# Tuning a nanobody against a helix-turn-helix regulator

The target was a helix-turn-helix transcriptional regulator from Bacteroidota: MNDKAYTKWEEMSDKSLLDTIGDFIQSHRLTQNKTQNQVAKDAGISRSTLSLLERGEKVRIDSLIQVLRVLHLLYIMDVFKIQQEISPIEYAKIKKKQRKQASHPKSKNNKKTDVEW

The starting binder was this nanobody: QVQLQESGGGLVQPGGSLRLSCAASGSTSSISWVGWYRQPPGKQREWVATINRNGTTKYADSVKGRFAISRDNAKNTVYLQMNDLKPEDTAVYYCNAESDTGESWGQGTQVTVSS

Structure prediction before any mutation:
Amino acid sequence: MNDKAYTKWEEMSDKSLLDTIGDFIQSHRLTQNKTQNQVAKDAGISRSTLSLLERGEKVRIDSLIQVLRVLHLLYIMDVFKIQQEISPIEYAKIKKKQRKQASHPKSKNNKKTDVEW
Amino acid sequence: QVQLQESGGGLVQPGGSLRLSCAASGSTSSISWVGWYRQPPGKQREWVATINRNGTTKYADSVKGRFAISRDNAKNTVYLQMNDLKPEDTAVYYCNAESDTGESWGQGTQVTVSS
Repeated sequence: MNDKAYTKWEEMSDKSLLDTIGDFIQSHRLTQNKTQNQVAKDAGISRSTLSLLERGEKVRIDSLIQVLRVLHLLYIMDVFKIQQEISPIEYAKIKKKQRKQASHPKSKNNKKTDVEW
Repeated sequence: QVQLQESGGGLVQPGGSLRLSCAASGSTSSISWVGWYRQPPGKQREWVATINRNGTTKYADSVKGRFAISRDNAKNTVYLQMNDLKPEDTAVYYCNAESDTGESWGQGTQVTVSS
């Protein structure tokens, strides 16, 4: 296992973790050629709040979300999804169902499920 | 308030080097970061490099490995060492900084890379 990478986060202070988040925000803002004033205005927060965020200081979590939105970084919300664990019994039932579906794999599931936006 | 003055620009041949300086004065103890931007002829201003108070440095992809940003706290000066210069590095280079009172910008220094 890659214990060093996992253990490194758990060994870090809260301030160091906040610095990591702030560094991530600053890097993306800079790469997008945006100033703090511009991002703060678009996010509906003060420039001083954005400055605190980028320096790893305490800010409201909704301020972080507003900044992530302006910077097009909301994809990180995917890590907050709760993954459903399938019990061994449920897994066995799924495999049994899949064996029966293997006799007619395409015709049974061929629906017009185009991603219709 | 913070005042910034760039220097070190000039004409250099491709493959050459220049070191830009950004001298800060005024309320410098509140500076959180200093950065370099450039505006190539006929193009929009683009970010080049940043150094944070804690010493962390960041670079645009176009300059990684060729440019180095550094700081001399005793002189309140940030440097941009530019190596292996290319014609596309031709631009007016601006430093900027963030402090308690907001962002400050210098007036710029011209860098021209031409044979």

Residues are numbered sequentially along each chain, without an antibody numbering scheme. Every structure and binding outcome here came from a computer prediction, not an experiment.

The site was largely helical and polar. On the target, it included Asp23, Gln26, Ser27, Leu30 and Thr31, a loop from Asn33 to Thr35, and further helical residues such as Gln36, Arg47, Ser51 and Arg55.

In the starting model, the binder's CDR1 loop put Ser32 against target Arg55 and Trp33 against Gln36, while framework Trp47 covered Leu30 and Thr31. From CDR2, Thr50 touched Leu30, Asn52 hydrogen-bonded to Gln26, and Lys58 reached Asp23, Gln26 and Ser27. Glu98 in CDR3 engaged Gln36, Arg47 and Ser51.

Each variant was built on the current lead, the best design up to that point, and compared with it.

## 1. Thr56Leu, Ser99Thr and Asp100Glu

This variant ranked worse than the starting design. The binder's Thr56 in CDR2 had no stable contact, and Ser99 and Asp100 in CDR3 only grazed target Arg47. With the larger side chains, the model could not place the binder reliably, and those faint original contacts did not explain why.

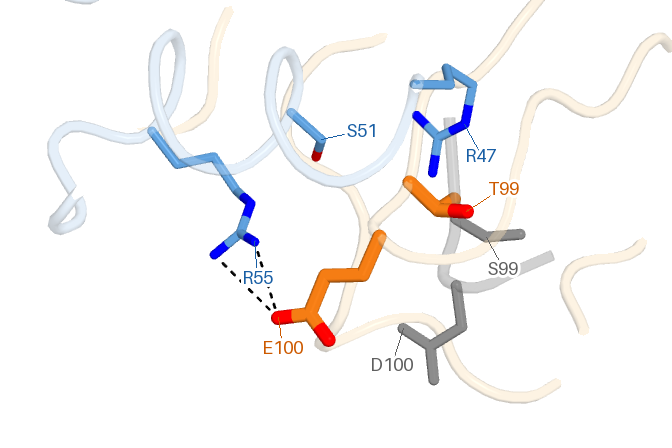
Asp100Glu and Ser99Thr near Arg47, Ser51 and Arg55, with old side chains in gray, new ones in orange and target residues in blue. These views use one predicted model apiece and draw its polar contacts as dashes; some don't hold up in repeat predictions, and the text doesn't count them.

## 2. Ser32His

Ser32His ranked better and became the current lead. The serine in CDR1 had both hydrogen-bonded to target Arg55 and rested against it, whereas histidine kept only the packing. Its ring may offer arginine a broader surface, worth more than an exposed hydrogen bond that competes with water.

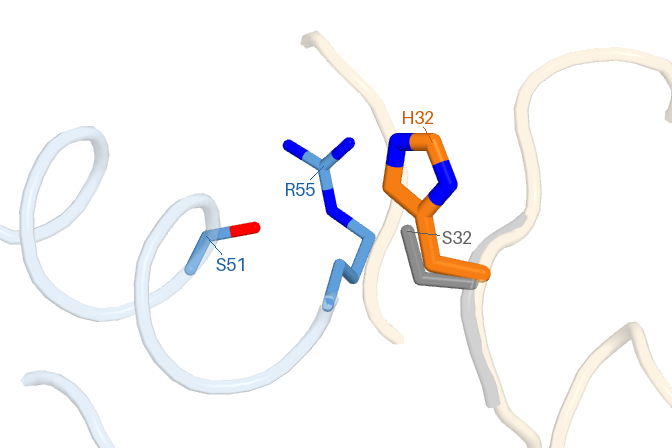
Ser32His with target Ser51 and Arg55.

## 3. His32Trp, Asn54Ile and Glu103Thr

Together, these changes ranked far worse. The binder's Trp32 still lay against target Arg55, Ile54 in CDR2 remained out of steady contact, and Thr103 in CDR3 brushed only Asn37, where glutamate had also brushed Thr35 and Gln36.

The pose shifted, however. Binder Trp33 gained packing on Gln26 and Arg55, but Asn52 lost its bond to Gln26, and Glu98 let go of Arg47 and Ser51. Those polar losses may have outweighed the new packing.

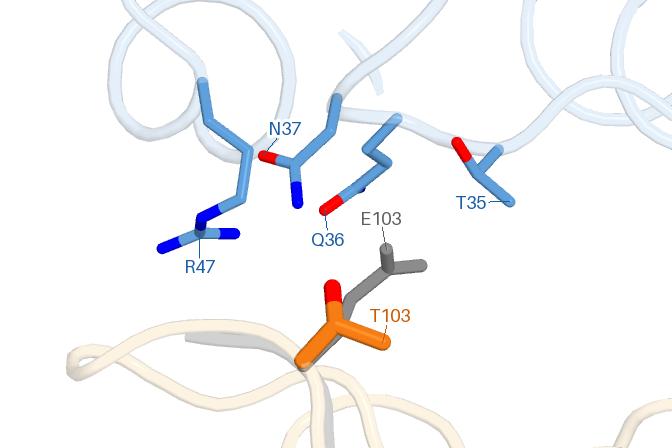
Glu103Thr with target Thr35, Gln36, Asn37 and Arg47.

## 4. Lys58Arg

Keeping the charge while swapping this CDR2 side chain gave a design that ranked worse. Arginine retained the salt bridge to target Asp23 and the hydrogen bond to Gln26, but lost lysine's bonds to Ser27 and the Asp23 backbone. Elsewhere, CDR3 gained bonds to Arg47 and Asn37, while binder Glu98 lost Ser51. Lysine's compact tip probably suits this polar cluster better than arginine's wide, flat one.

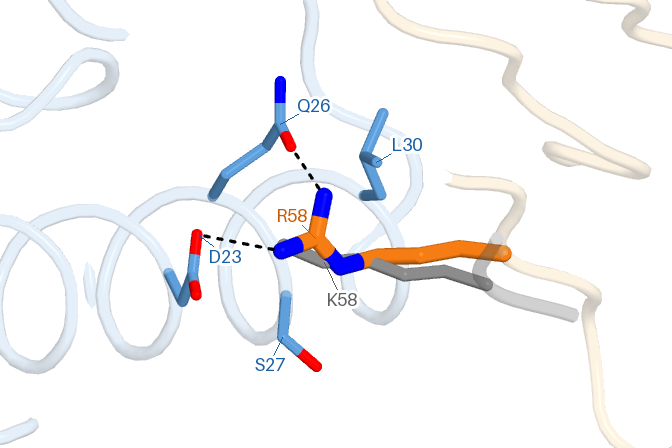
Lys58Arg with target Asp23, Gln26, Ser27 and Leu30.

## 5. Asn52His, Asn54Tyr and Glu103His

The variant with these ring-shaped side chains ranked far worse. Binder Asn52 had bonded to target Gln26, Asn54 had no regular partner, and Glu103 had sat lightly by Thr35, Gln36 and Asn37. No dependable pose emerged afterward, so added bulk in CDR2 and lost charge in CDR3 were both possible causes.

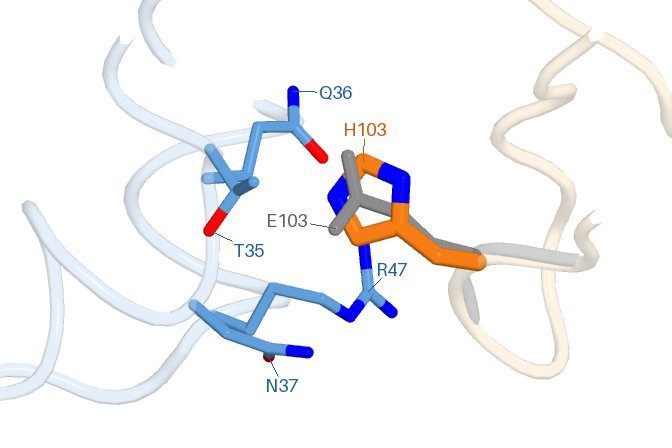
Glu103His, overlaid on the earlier design's pose, with target Thr35, Gln36, Asn37 and Arg47.

## 6. Lys58Glu and Ser99Asp

This pair ranked far worse than the current lead. It added an acid at binder position 99, which had skimmed target Arg47, and reversed the charge that had paired with Asp23. Repulsion between Glu58 and Asp23 was a plausible cause, although the binder's placement was too uncertain to show it and neither change was tried alone.

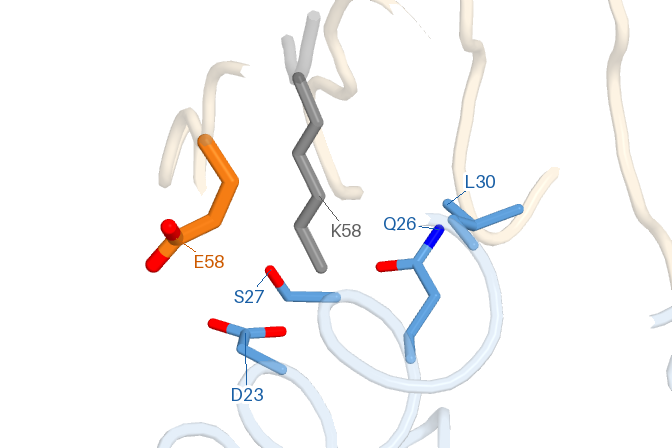
Lys58Glu with target Asp23, Gln26, Ser27 and Leu30.

## 7. Asn52Gln and Gly102Ile

The resulting design ranked far worse. The binder's longer Gln52 preserved the hydrogen bond to target Gln26, and Ile102 in CDR3 only grazed Arg47, as glycine had. Binder Thr101 even gained contacts with Arg47 and Ser48, and Trp105 with Thr35. The contacts did not account for the drop.

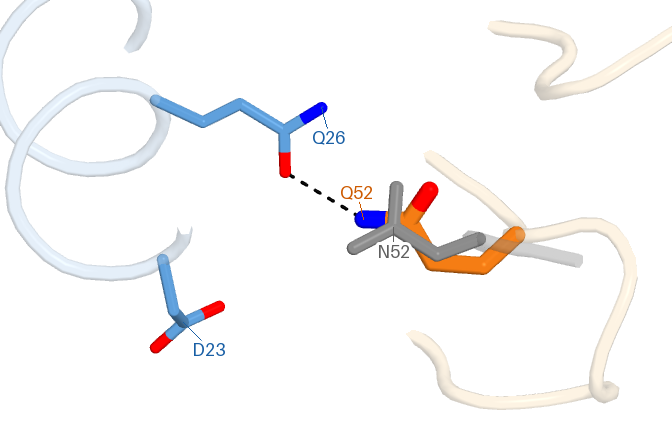
Asn52Gln with target Asp23 and Gln26.

## 8. Lys58Tyr, Thr101Gln and Gly102Ser

Far worse was how this combination ranked. The binder's Tyr58 made only glancing contact with target Asp23, Gln26, Ser27 and Leu30, giving up lysine's salt bridge and hydrogen bonds. Both changed CDR3 residues stayed at the fringe of Arg47. Binder Trp33 gained packing on Gln26 and Arg55, but the lost lysine network was the likeliest reason for the decline.

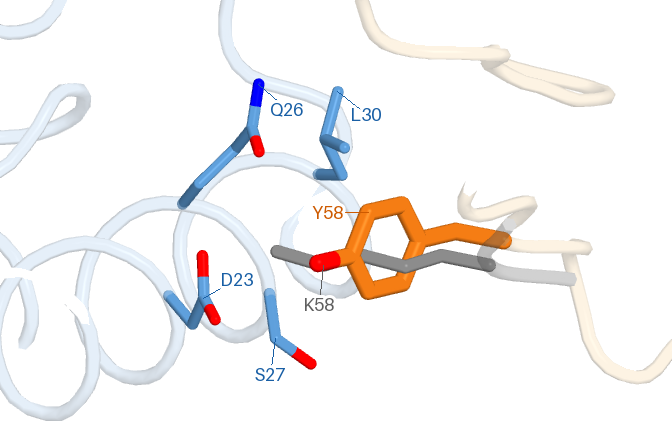
Lys58Tyr with target Asp23, Gln26, Ser27 and Leu30.

## 9. Gly55Glu, Glu98Phe and Ser99Asn

These changes ranked far worse. Binder Gly55 in CDR2 had no steady partner and Ser99 was peripheral, but Glu98 had formed a salt bridge with target Arg47 and a hydrogen bond with Ser51. Phenylalanine can supply neither, which may explain why no convincing pose was found, though the other changes could have contributed.

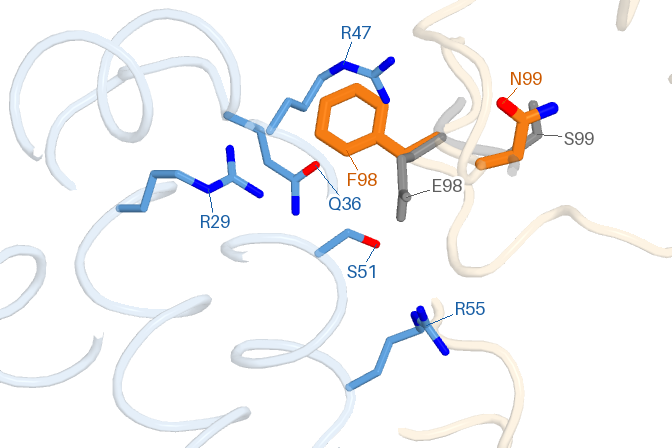
Glu98Phe and Ser99Asn with target Arg29, Gln36, Arg47, Ser51 and Arg55.

## 10. His32Phe, Trp33Tyr and Ser99Thr

Against the current lead, this variant ranked worse. The binder's Phe32 kept the packing on target Arg55. Tyr33 left Gln36 to lean on Gln26 and hydrogen-bond to Arg29, and the backbones of Thr99 and Asp100 bonded to Arg47. Binder Glu98 lost its bond to Ser51, but the mixed gains and losses pointed to no single cause.

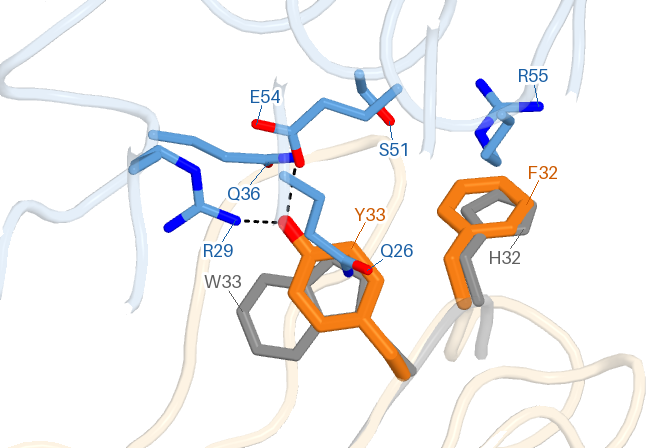
Trp33Tyr and His32Phe with target Gln26, Arg29, Gln36 and Arg55.

## 11. Thr50Val, Asn52Thr and Lys58Arg

This reworked CDR2 ranked far worse. Binder Val50 still packed against target Leu30, but Thr52 lost the hydrogen bond to Gln26. Arg58 again held Asp23 and Gln26 while missing Ser27, and Glu98 again lost Ser51. The fall was steeper than with Lys58Arg alone, suggesting an extra cost from one or both of the other changes.

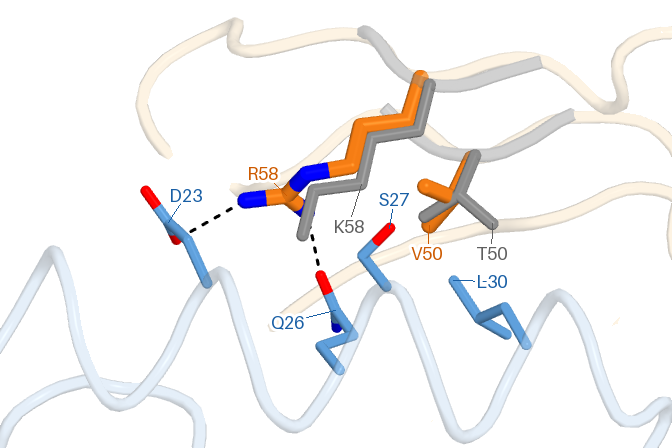
Lys58Arg and Thr50Val with target Asp23, Gln26, Ser27 and Leu30.

## 12. Trp33Asn and Thr101Asp

This pair ranked better, and both changes were carried forward. The binder's small Asn33 gave up tryptophan's packing on target Gln36 and just brushed Gln26. Asp101, like the threonine before it, only skimmed Arg47.

The notable difference was at binder Glu98, which left Arg47 and Ser51 for a salt bridge with Arg29 and a hydrogen bond to Gln36, despite coming near the like-charged Glu54. Removing the bulky ring may have made room for this switch, while Asp101 may have complemented Arg47's charge from a distance. Their effects could not be separated.

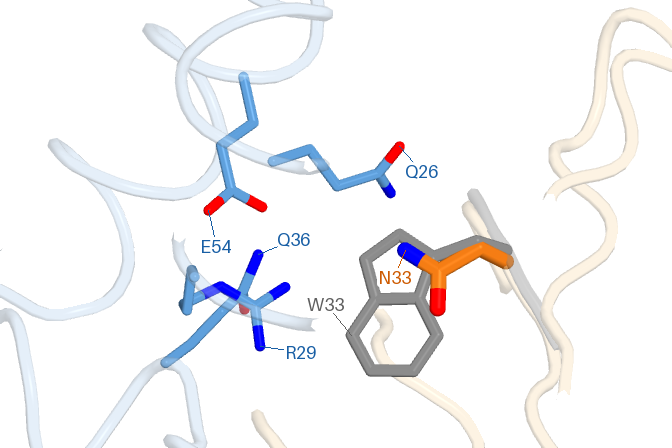
Trp33Asn with target Gln26, Arg29, Gln36 and Glu54.

## 13. Asn54Gly, Thr56Gly and Gly102Arg

The variant ranked better and took over as the current lead. Binder positions 54 and 56 had no lasting target contact before or after, and position 102 remained at the edge of target Arg47.

Around them, binder Glu103 gained packing on Gln36 and framework Trp105 on Thr35. CDR2 loosened, with Thr50 losing Leu30, Asn52 losing Gln26 and Lys58 losing its bond to the Asp23 backbone. The changes probably acted indirectly, perhaps by letting the loops settle differently.

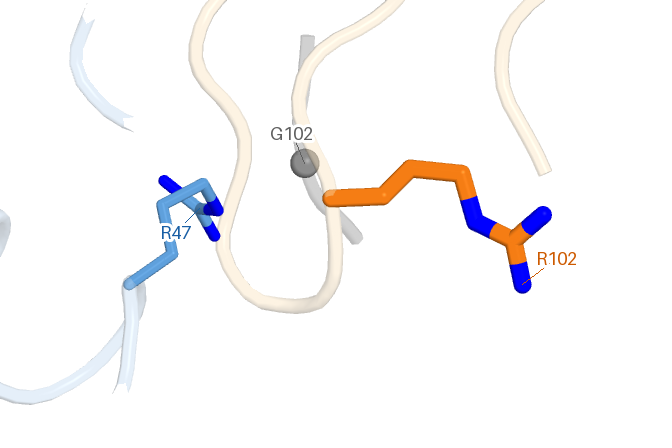
Gly102Arg with target Arg47.

## 14. Ser99Asn and Glu103Ile

These CDR3 changes ranked far worse. In the current lead, binder Ser99 bonded through its backbone to target Arg47. Glu103 packed against Gln36 and Asn37, hydrogen-bonding to both backbones and to the Asn37 side chain. Isoleucine's side chain cannot accept such bonds, a possible reason why the variant had no reliable pose, though Asn99 may share the blame.

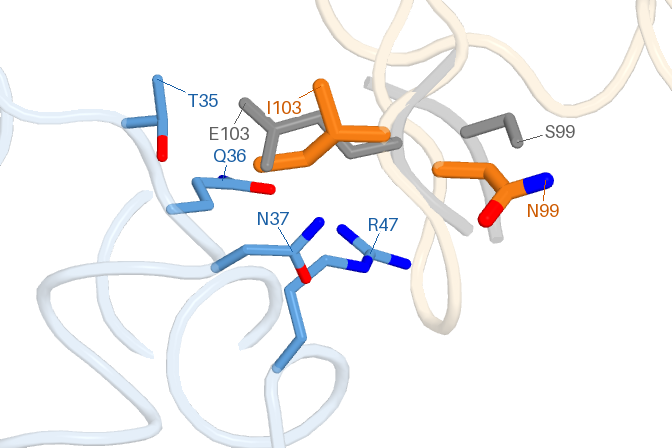
Glu103Ile and Ser99Asn, overlaid on the earlier design's pose, with target Thr35, Gln36, Asn37 and Arg47.

## 15. Glu103Gln

On its own, this conservative change ranked far worse. The binder's Gln103 kept the hydrogen bonds to target Gln36 and Asn37, losing only the packing on Asn37, and binder Asn33 gained a bond to Gln26. Such similar contacts suggested that the negative charge itself mattered, perhaps because a carboxylate accepts stronger hydrogen bonds than an amide.

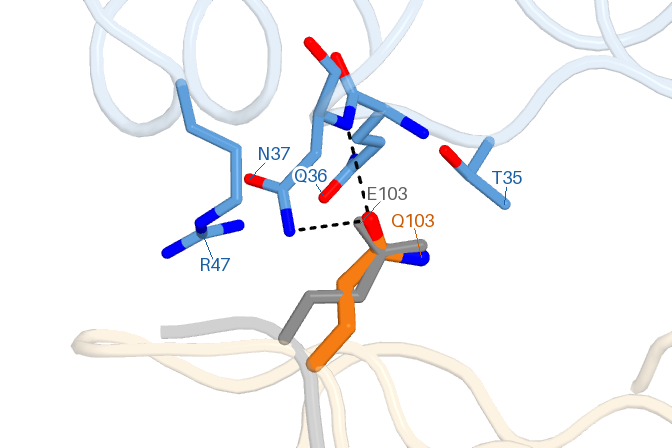
Glu103Gln with target Thr35, Gln36, Asn37 and Arg47.

## 16. Glu103Thr

With threonine here, the design ranked worse. The shorter, neutral side chain kept a hydrogen bond to target Asn37 but lost glutamate's backbone bonds and packing. Binder Thr50 regained Leu30 and Asn52 regained Gln26, which may be why it fell less than the glutamine variant did.

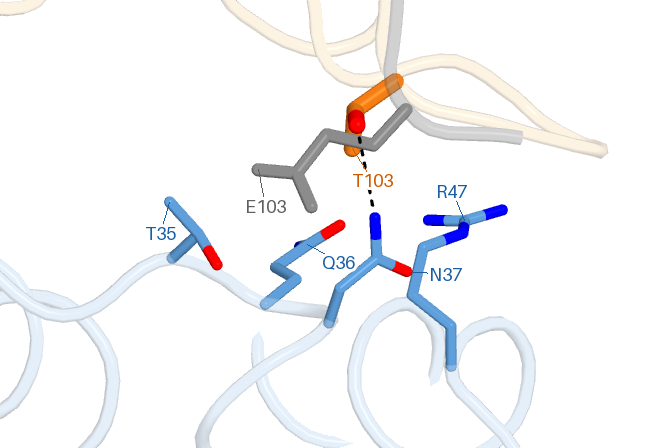
Glu103Thr with target Thr35, Gln36, Asn37 and Arg47.

## What this target wants

The best design overall was variant 13, which carried Ser32His, Trp33Asn, Asn54Gly, Thr56Gly, Thr101Asp and Gly102Arg. It ranked far better than the start and had a confidently predicted interface.

Its sequence was: QVQLQESGGGLVQPGGSLRLSCAASGSTSSIHNVGWYRQPPGKQREWVATINRGGGTKYADSVKGRFAISRDNAKNTVYLQMNDLKPEDTAVYYCNAESDDRESWGQGTQVTVSS

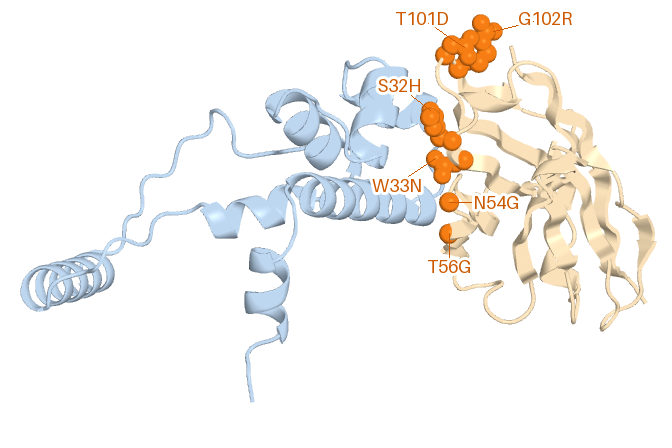
The whole final complex, with the target in pale blue, the binder in pale orange and side chains that differ from the start as orange spheres.

The predictions favored well-placed charges on the binder: lysine at 58 for target Asp23, Gln26 and Ser27, and glutamate at 103 for Gln36 and Asn37. Single changes supported both. Glutamate at 98, paired with Arg29 and Gln36, also looked worth keeping, though it was never changed alone.

Packing came from binder His32, which outranked serine against target Arg55, and from the unaltered framework residues Trp47, on Leu30 and Thr31, and Trp105, on Thr35. The backbones of Ser99 and Asp100 held Arg47. Smaller residues at binder positions 33, 54 and 56, with Asp101 and Arg102, were favored only as parts of combinations.

The predictions argued against removing the charge at binder position 103 or replacing Lys58, even with arginine. Every variant that altered Asn52 or Ser99 also ranked lower, although always in company with other changes. Above all, a similar side chain or an extra contact did not guarantee better predicted binding.